# Recognition of a bacterial DUF433 protein by a helical minibinder

A lone phenylalanine is the only aromatic residue in the site considered here, on a bacterial DUF433 domain-containing protein. Around it lies a mostly helical surface of alanines, leucines and other nonpolar residues, with an occasional charge.

Target sequence: MDHSTSKELMRRITHSPGKMAGRPTIRGLRFPVADVLELLASGMSTEHILIQHPLLEREDITAALFYAALVMKGKDY

Starting binder, 92 residues: RKIKEIIEVGKEKLKGNEELQLAFEGVVSYAMEAAGDEEDEEEEDEESEDEAEEIAAILLGMLERAAGRSSPERVEIFRLLIKIIIRALRNQ

In silico complex, binder last:
């Protein structure tokens, strides 16, 4: 994934002090990145997640994973 | 078997899912930085058929060592990524 695509994906990750105690969320929704990760960790496929959570988009799931990878590397924040 | 060899196996198994490869690399990079010089792997060579379980054991051990040094959010993400990666490795 190139840098311009990753920058567009990271714009989907919002940090709002008034939402979810400042936890990163998806596109200003009341949907934390961690909840997307938890759905994946429970064994749900991308397709099942999108069916059960129609406010989410496929790119949101990609962005959540990419954001998590950056957090682990210490590159975002 | 060295941790680096197991990591390369995990990267190969995740080939075709760029997001999970990046997440795996991030988890490994963070864990190795937090663990420092813990590179001995003598005890996992006897279980050669369960590579996903070997990777899981290594990552979970790293999580335990990192938990006291990281914010609760980083620890939560680390734990969730490990679970995602292990499930992906087993669904290959």
């Amino acid at each position: 994934m190139d840098h311009s695509t990753s920058k567009e994906l990271m714009r989907r990750i919002t940090h709002s002090p008034g939402k979810m105690a400042g936890r990163p969320t998806i596109r200003g929704l009341r949907f934390p990145v961690a909840d997307v990760l938890e759905l994946l960790a429970s064994g749900m496929s991308t397709e099942h997640i999108l069916i059960q959570h129609p406010l989410l988009e496929r790119e949101d799931i990609t962005a959540a994973l990419f954001y998590a990878a950056l957090v682990m590397k210490g590159k975002d924040y | 078997r060295k941790i680096k060899e197991i990591i390369e196996v995990g990267k190969e198994k995740l080939k075709g899912n760029e997001e999970l490869q990046l997440a795996f690399e991030g988890v490994v990079s963070y864990a190795m930085e937090a663990a420092g010089d813990e590179e001995d792997e003598e005890e996992e060579d006897e279980e050669s058929e369960d590579e996903a379980e070997e990777i899981a054991a290594i990552l979970l051990g790293m999580l335990e060592r990192a938990a006291g040094r990281s914010s609760p959010e980083r620890v939560e993400i680390f734990r969730l990524l490990i679970k995602i990666i292990i499930r992906a490795l087993r669904n290959q």

All structures here are computed, and the effect of each sequence change is deduced from those predictions rather than measured.

The binder meets the target with two helices. Helix 2 runs past target T62, L65, F66 and M72, while helix 4 covers target L37, L40, A41, A68 and M72. Each mutant is made from the best design so far, called the reference, and compared with it. Substitutions are always in the binder.

## 1. Positions 25 and 84

Changing E to L at position 25 and I to E at position 84 is predicted to impair binding severely. No reliable pose emerges. In the reference, binder E25 only grazes target K73, whereas I84 rests against target L37, L40 and A41. A carboxylate on that nonpolar patch would shed water without gaining a partner, making it the likelier cause.

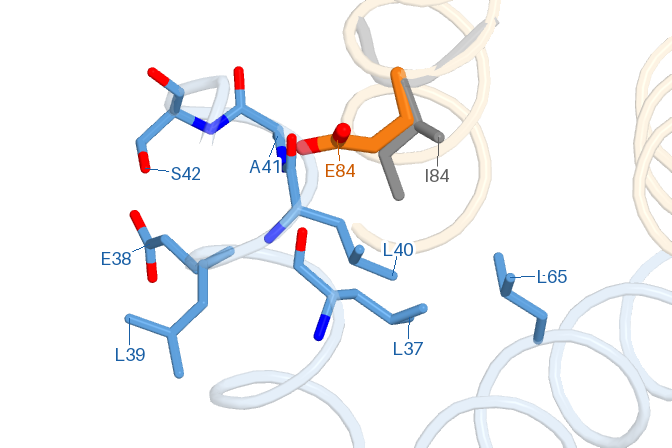
I to E at position 84, overlaid on the reference pose near target L37, L40 and A41, with the old side chain gray, the new one orange and target residues blue. Dashes in these pictures mark polar contacts in a single prediction; the text goes by what most predictions agree on, which may be fewer bonds.

## 2. Positions 73 and 84

The pair E to L at position 73 and I to K at position 84 is computed to be highly unfavorable. Again the binder cannot be placed with confidence. Its E73 lies at the fringe, brushing target P24 and Y67, so suspicion falls on position 84, where a positive charge seems no more suitable than a negative one.

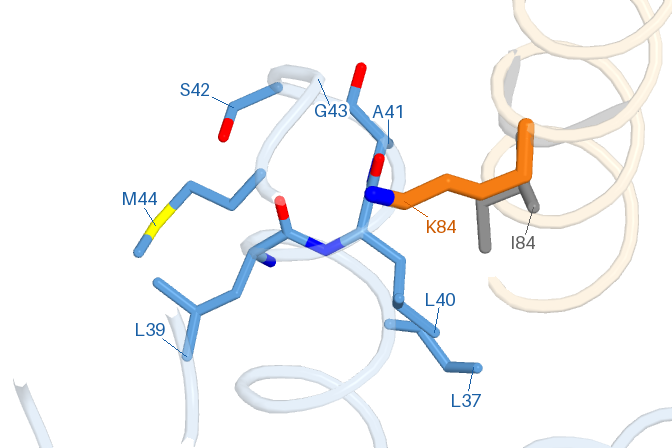
I to K at position 84, overlaid on the reference pose near target L37, L40 and A41.

## 3. Positions 80 and 84

L to Q at position 80, with I to F at position 84, is strongly disfavored by the calculation. Binder Q80 keeps target L37 and E38 but loses A34, while F84 trades target L37 for L65. Farther off, binder E18 loses its hydrogen bond to the backbone of target M1. The bulky ring may shift the binder, and the polar amide may be a poor replacement for leucine.

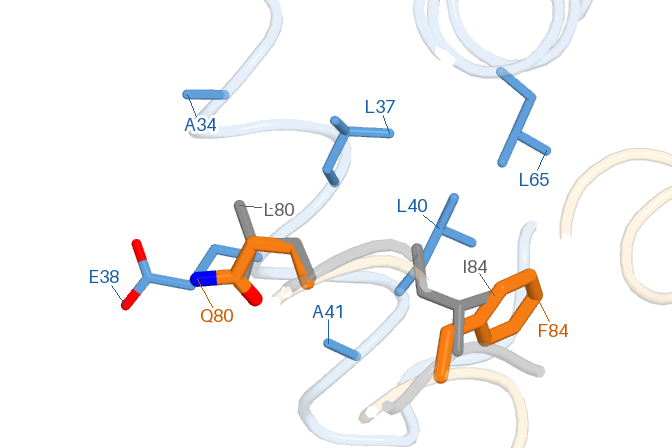
L to Q at position 80 and I to F at position 84, with target A34, L37, E38, L40, A41 and L65.

## 4. Positions 19 and 23

Substituting E to Y at position 19 and A to Y at position 23 is predicted to impair binding greatly. The complex has no dependable pose. Originally, binder E19 hydrogen-bonds to target T62 and lies against L65, and binder A23 just reaches target A69. Either ring could crowd the space between the helices.

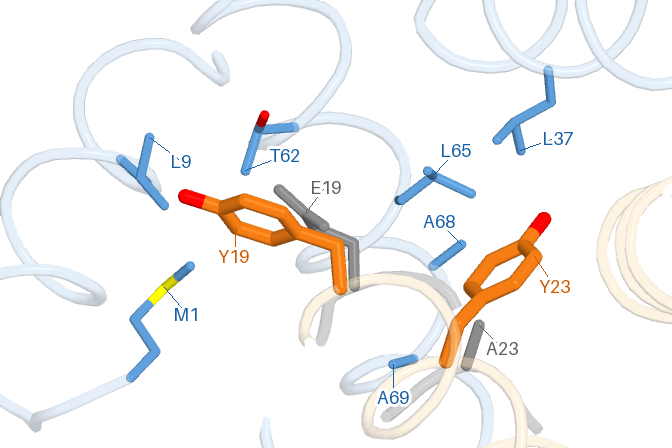
E to Y at position 19 and A to Y at position 23, overlaid on the reference pose near target T62, L65 and A69.

## 5. Positions 81 and 87

With L to W at position 81 and R to S at position 87, the computed effect is very unfavorable. The pose becomes uncertain. Binder L81 normally sits against target A68, where an indole may not fit. Serine also removes the arginine that hydrogen-bonds to the backbone of target A41 and covers S42 and G43.

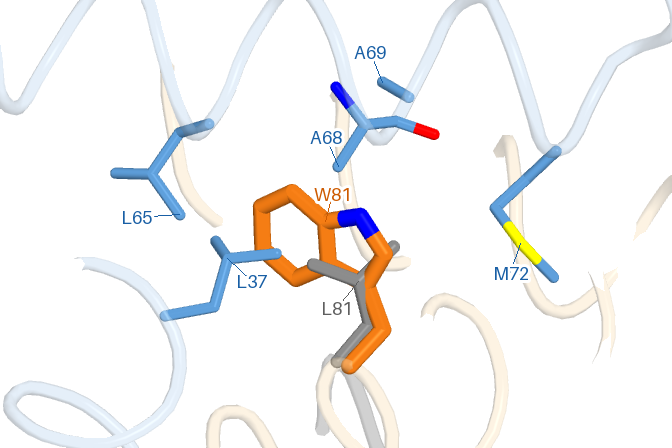
L to W at position 81, with target L37, L65, A68 and M72.

## 6. Positions 27 and 76

The calculation disfavors V to L at position 27 combined with E to F at position 76. Binder L27 makes fuller contact with target M72, and F76 meets target A34 while removing a negative charge near target E38. Both changes look helpful, so the contacts do not explain the loss.

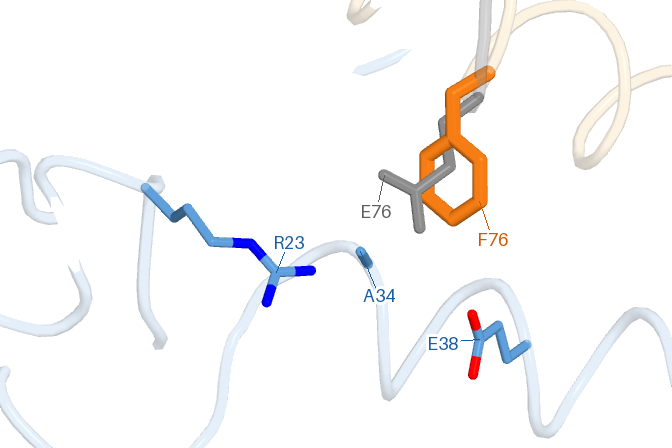
E to F at position 76, with target R23, A34 and E38.

## 7. Positions 74 and 87

R to Y at position 74 and R to V at position 87 leave predicted binding about the same. The arginines' hydrogen bonds to the backbone of target V71 and A41 disappear. Binder Y74 instead lies against target V71 and M72, and V87 against target G43. Either those bonds contribute little or the new packing compensates.

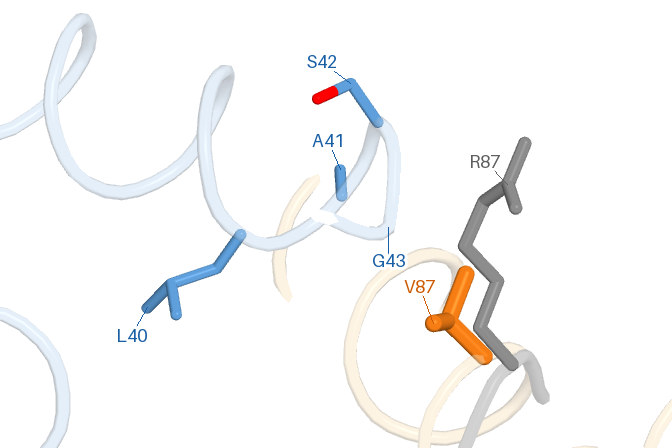
R to V at position 87, with target A41, S42 and G43.

## 8. Positions 19 and 25

E to Y at position 19, now paired with E to Q at position 25, is computed to be neutral. Binder Y19 gives up the hydrogen bond to target T62 but spreads over target M1, L9, T62, L65 and F66. Binder Q25 stays at the margin of target K73. Since tyrosine can fit at position 19, the ring at position 23 is the probable offender in mutant 4.

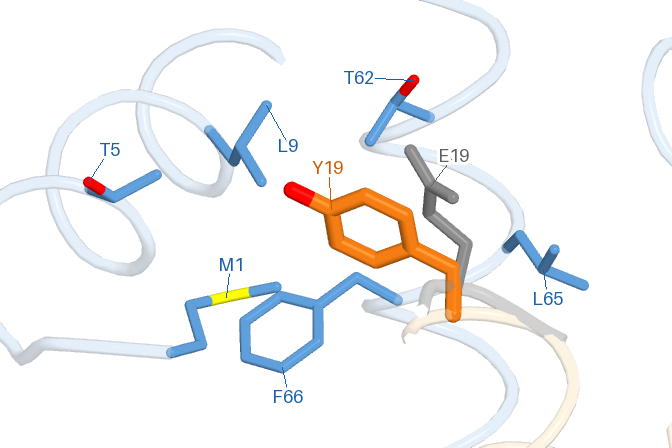
E to Y at position 19, with target M1, L9, T62, L65 and F66.

## 9. Positions 78 and 87

Changing F to M at position 78 and R to N at position 87 is predicted to improve binding. Binder M78 retains the contact with target M72, and N87 preserves the hydrogen bond to the backbone of target A41 with a shorter side chain. Binder V27 now packs against target M72 and I84 reaches target L65, although binder E19 loses its bond to target T62. Trimming bulk may let the helices settle closer, but neither substitution can be credited alone. Both are carried into the new reference.

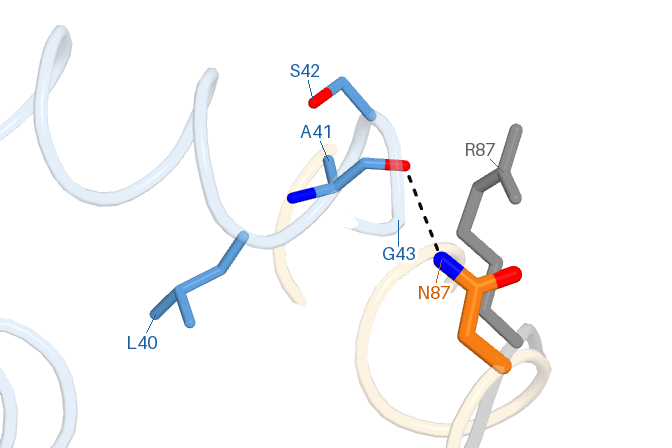
R to N at position 87, with target A41, S42 and G43.

## 10. Positions 22 and 84

L to M at position 22 together with I to V at position 84 is computed to be unfavorable. Binder M22 still meets target F66, but V84 holds only target L40 and A41, losing L37 and L65. The reference's salt bridge between binder E25 and target K73 also breaks. Valine, one carbon smaller than isoleucine, appears to underfill the patch.

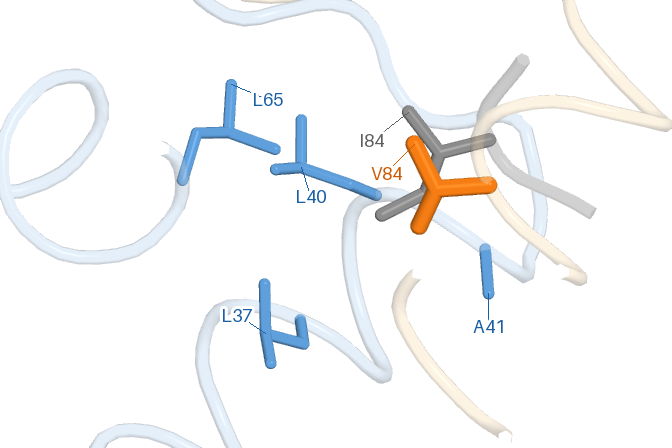
I to V at position 84, with target L37, L40, A41 and L65.

## 11. Positions 23 and 84

A to L at position 23, again with I to V at position 84, is heavily disfavored by the calculation. Binder V84 gives up the same contacts as before. Binder L23 presses against target A68 and A69, while binder E19 and L20 come away from target L65. The deeper loss than in mutant 10 suggests that a large residue at position 23 props the helices apart.

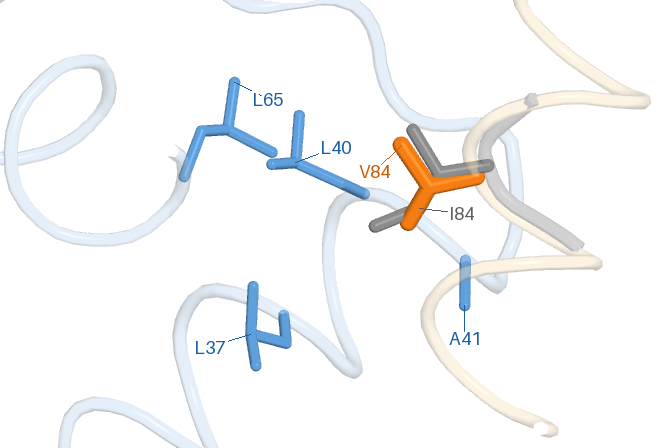
I to V at position 84, with target L37, L40, A41 and L65.

## 12. Positions 30 and 80

Y to I at position 30 and L to F at position 80 are predicted to impair binding sharply. Both keep their partners and extend their reach, binder I30 to target K73 and F80 to target A41. However, binder I77 leaves target M72, and the salt bridge from binder E25 is lost. Similar losses occur in the milder mutant 10, so the contacts explain this outcome only in part.

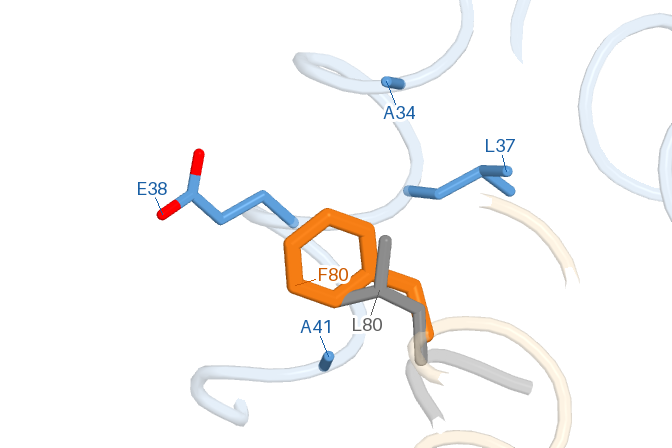
L to F at position 80, with target L37, E38 and A41.

## 13. Positions 68 and 74

The calculation favors G to E at position 68 with R to K at position 74. Binder K74 lies against target V71 and M72, replacing arginine's hydrogen bond to the V71 backbone, and binder L22 gains target A69 and K73. Binder position 68 makes no lasting target contact, but glutamate in place of glycine could steady helix 3. Either substitution may be responsible, and both enter the reference.

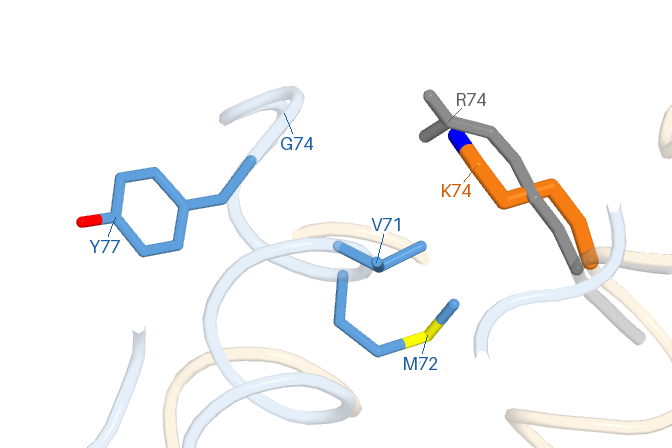
R to K at position 74, with target V71 and M72.

## 14. Positions 26 and 80

G to M at position 26, with L to K at position 80, is predicted to impair binding. Binder K80 forms a salt bridge with target E38, and M26 reaches target A69 and L70. Meanwhile, binder L20 loses target L65, and L22 loses target A69 and K73. Methionine may displace helix 2, or the salt bridge may not repay the cost of placing a charge beside target L37.

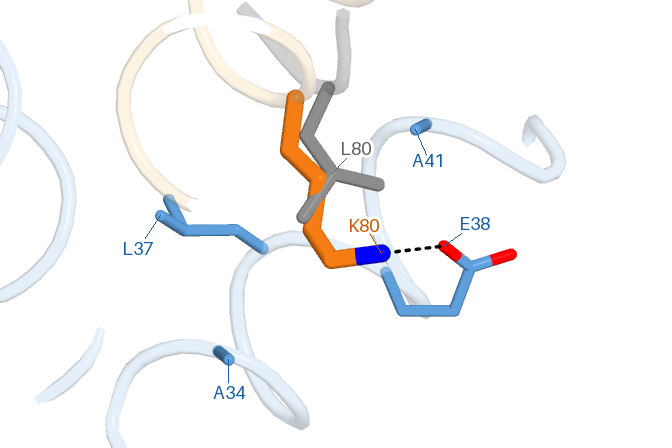
L to K at position 80, with target A34, L37 and E38.

## 15. Positions 20 and 30

Combining L to F at position 20 with Y to E at position 30 is computed to be markedly unfavorable. Binder F20 still touches target L65 and E30 still touches target M72, but binder I77 loses M72. A carboxylate is plausibly a poor cover for methionine, though the larger ring at position 20 may share the blame.

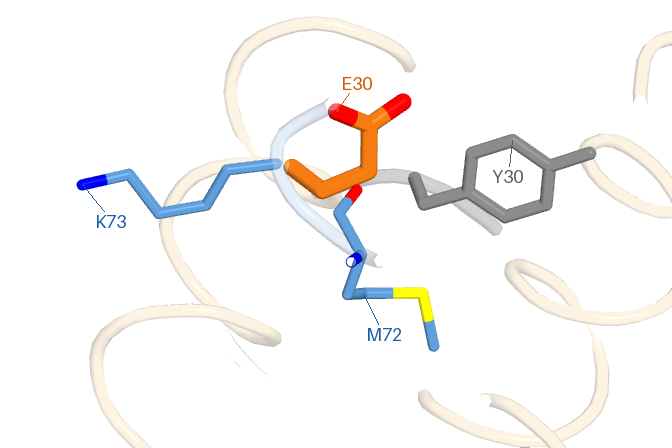
Y to E at position 30, with target M72 and K73.

## 16. Positions 19 and 30

E to I at position 19 and Y to F at position 30 are favored by the calculation. Where binder E19 packed only against target L65, I19 engages target M1, T62, L65 and F66. Binder F30 keeps a ring against target M72, without the hydroxyl. This better nonpolar match seems to outweigh contacts lost by binder L20 and L22. The pair is retained in the reference.

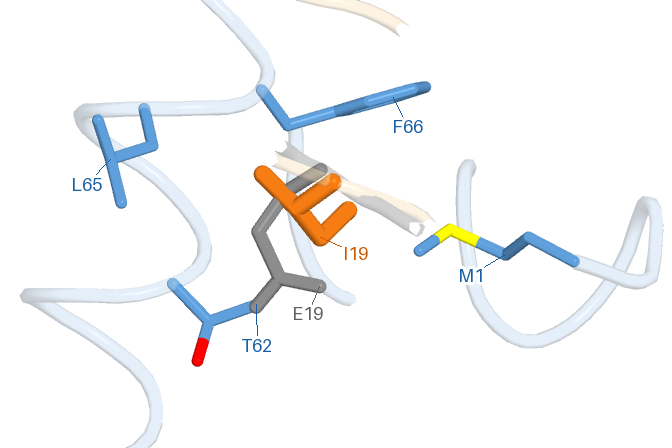
E to I at position 19, with target M1, T62, L65 and F66.

## 17. Positions 3 and 76

I to V at position 3 and E to R at position 76 make no appreciable difference to predicted binding. Binder position 3 stays clear of the target. Binder R76 turns the repulsion with target E38 into a salt bridge but approaches the positive target R23, and these effects may cancel.

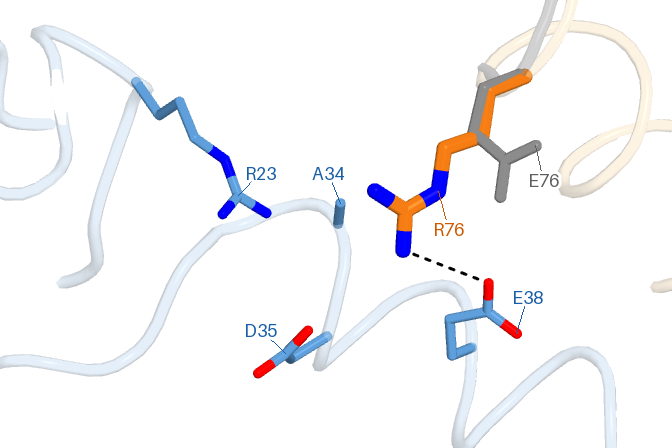
E to R at position 76, with target R23 and E38.

## 18. Positions 19 and 84

I to K at position 19, with I to N at position 84, is predicted to impair binding profoundly. Binder K19 loses target M1 and brings a charge toward L65 and F66. Binder N84 hydrogen-bonds to the backbone of target L37 but no longer packs against L37 or L65. The new bond seems poor compensation for making both hydrophobic positions polar.

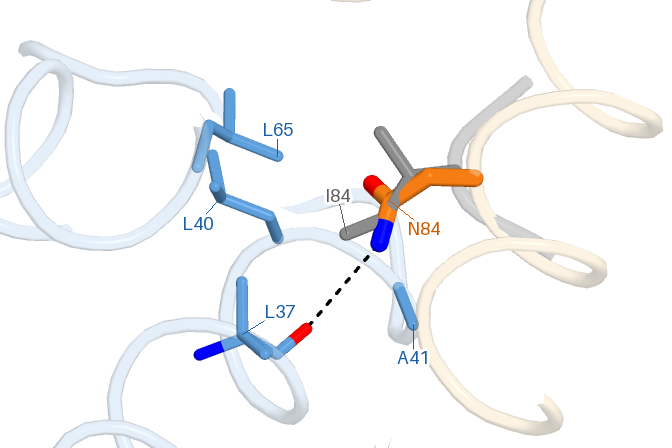
I to N at position 84, with target L37, L40, A41 and L65.

## The resulting design

Mutant 16 is the best overall, with a confidently modelled interface and predicted binding far better than the start. It carries I19, F30, E68, K74, M78 and N87.

Final sequence: RKIKEIIEVGKEKLKGNEILQLAFEGVVSFAMEAAGDEEDEEEEDEESEDEAEEIAAILLGMLERAAERSSPEKVEIMRLLIKIIINALRNQ

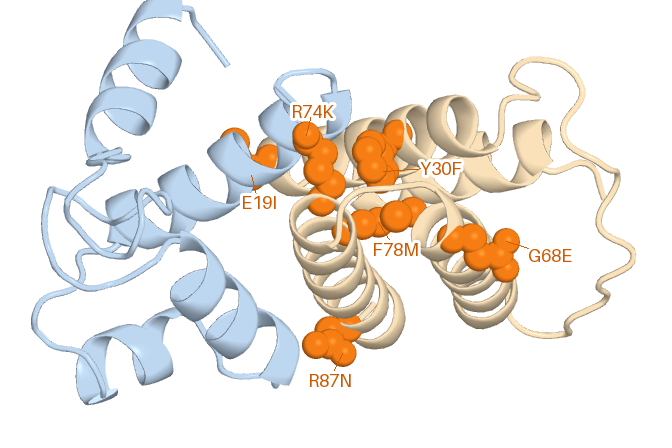
The final complex, with the target pale blue, the binder pale orange and side chains that differ from the start as orange spheres.

## What the target asks of a binder

Because substitutions came in pairs, individual preferences are inferences. The predictions favor closely fitted nonpolar side chains, most consistently isoleucine at binder position 84, against target L37, L40, A41 and L65. Every mutant that replaces it, with a charged, polar, larger or smaller residue, fares worse. Leucines at binder positions 80 and 81 complete that surface, and isoleucine at position 19 suits target L65 and F66. Target M72 is best surrounded by binder F30, I77 and M78.

At the edges, the favored design places binder K74 against target V71, E25 in a salt bridge with target K73, and N87 in a hydrogen bond with the backbone of target A41. Reversing the charge at binder position 76 shows no evident gain.

The predictions argue against bulk at binder positions 23, 26 and 81, which face target alanines, and against charge at positions 30, 80 and 84. They favor keeping the nonpolar fit over disturbing it for an extra hydrogen bond or salt bridge.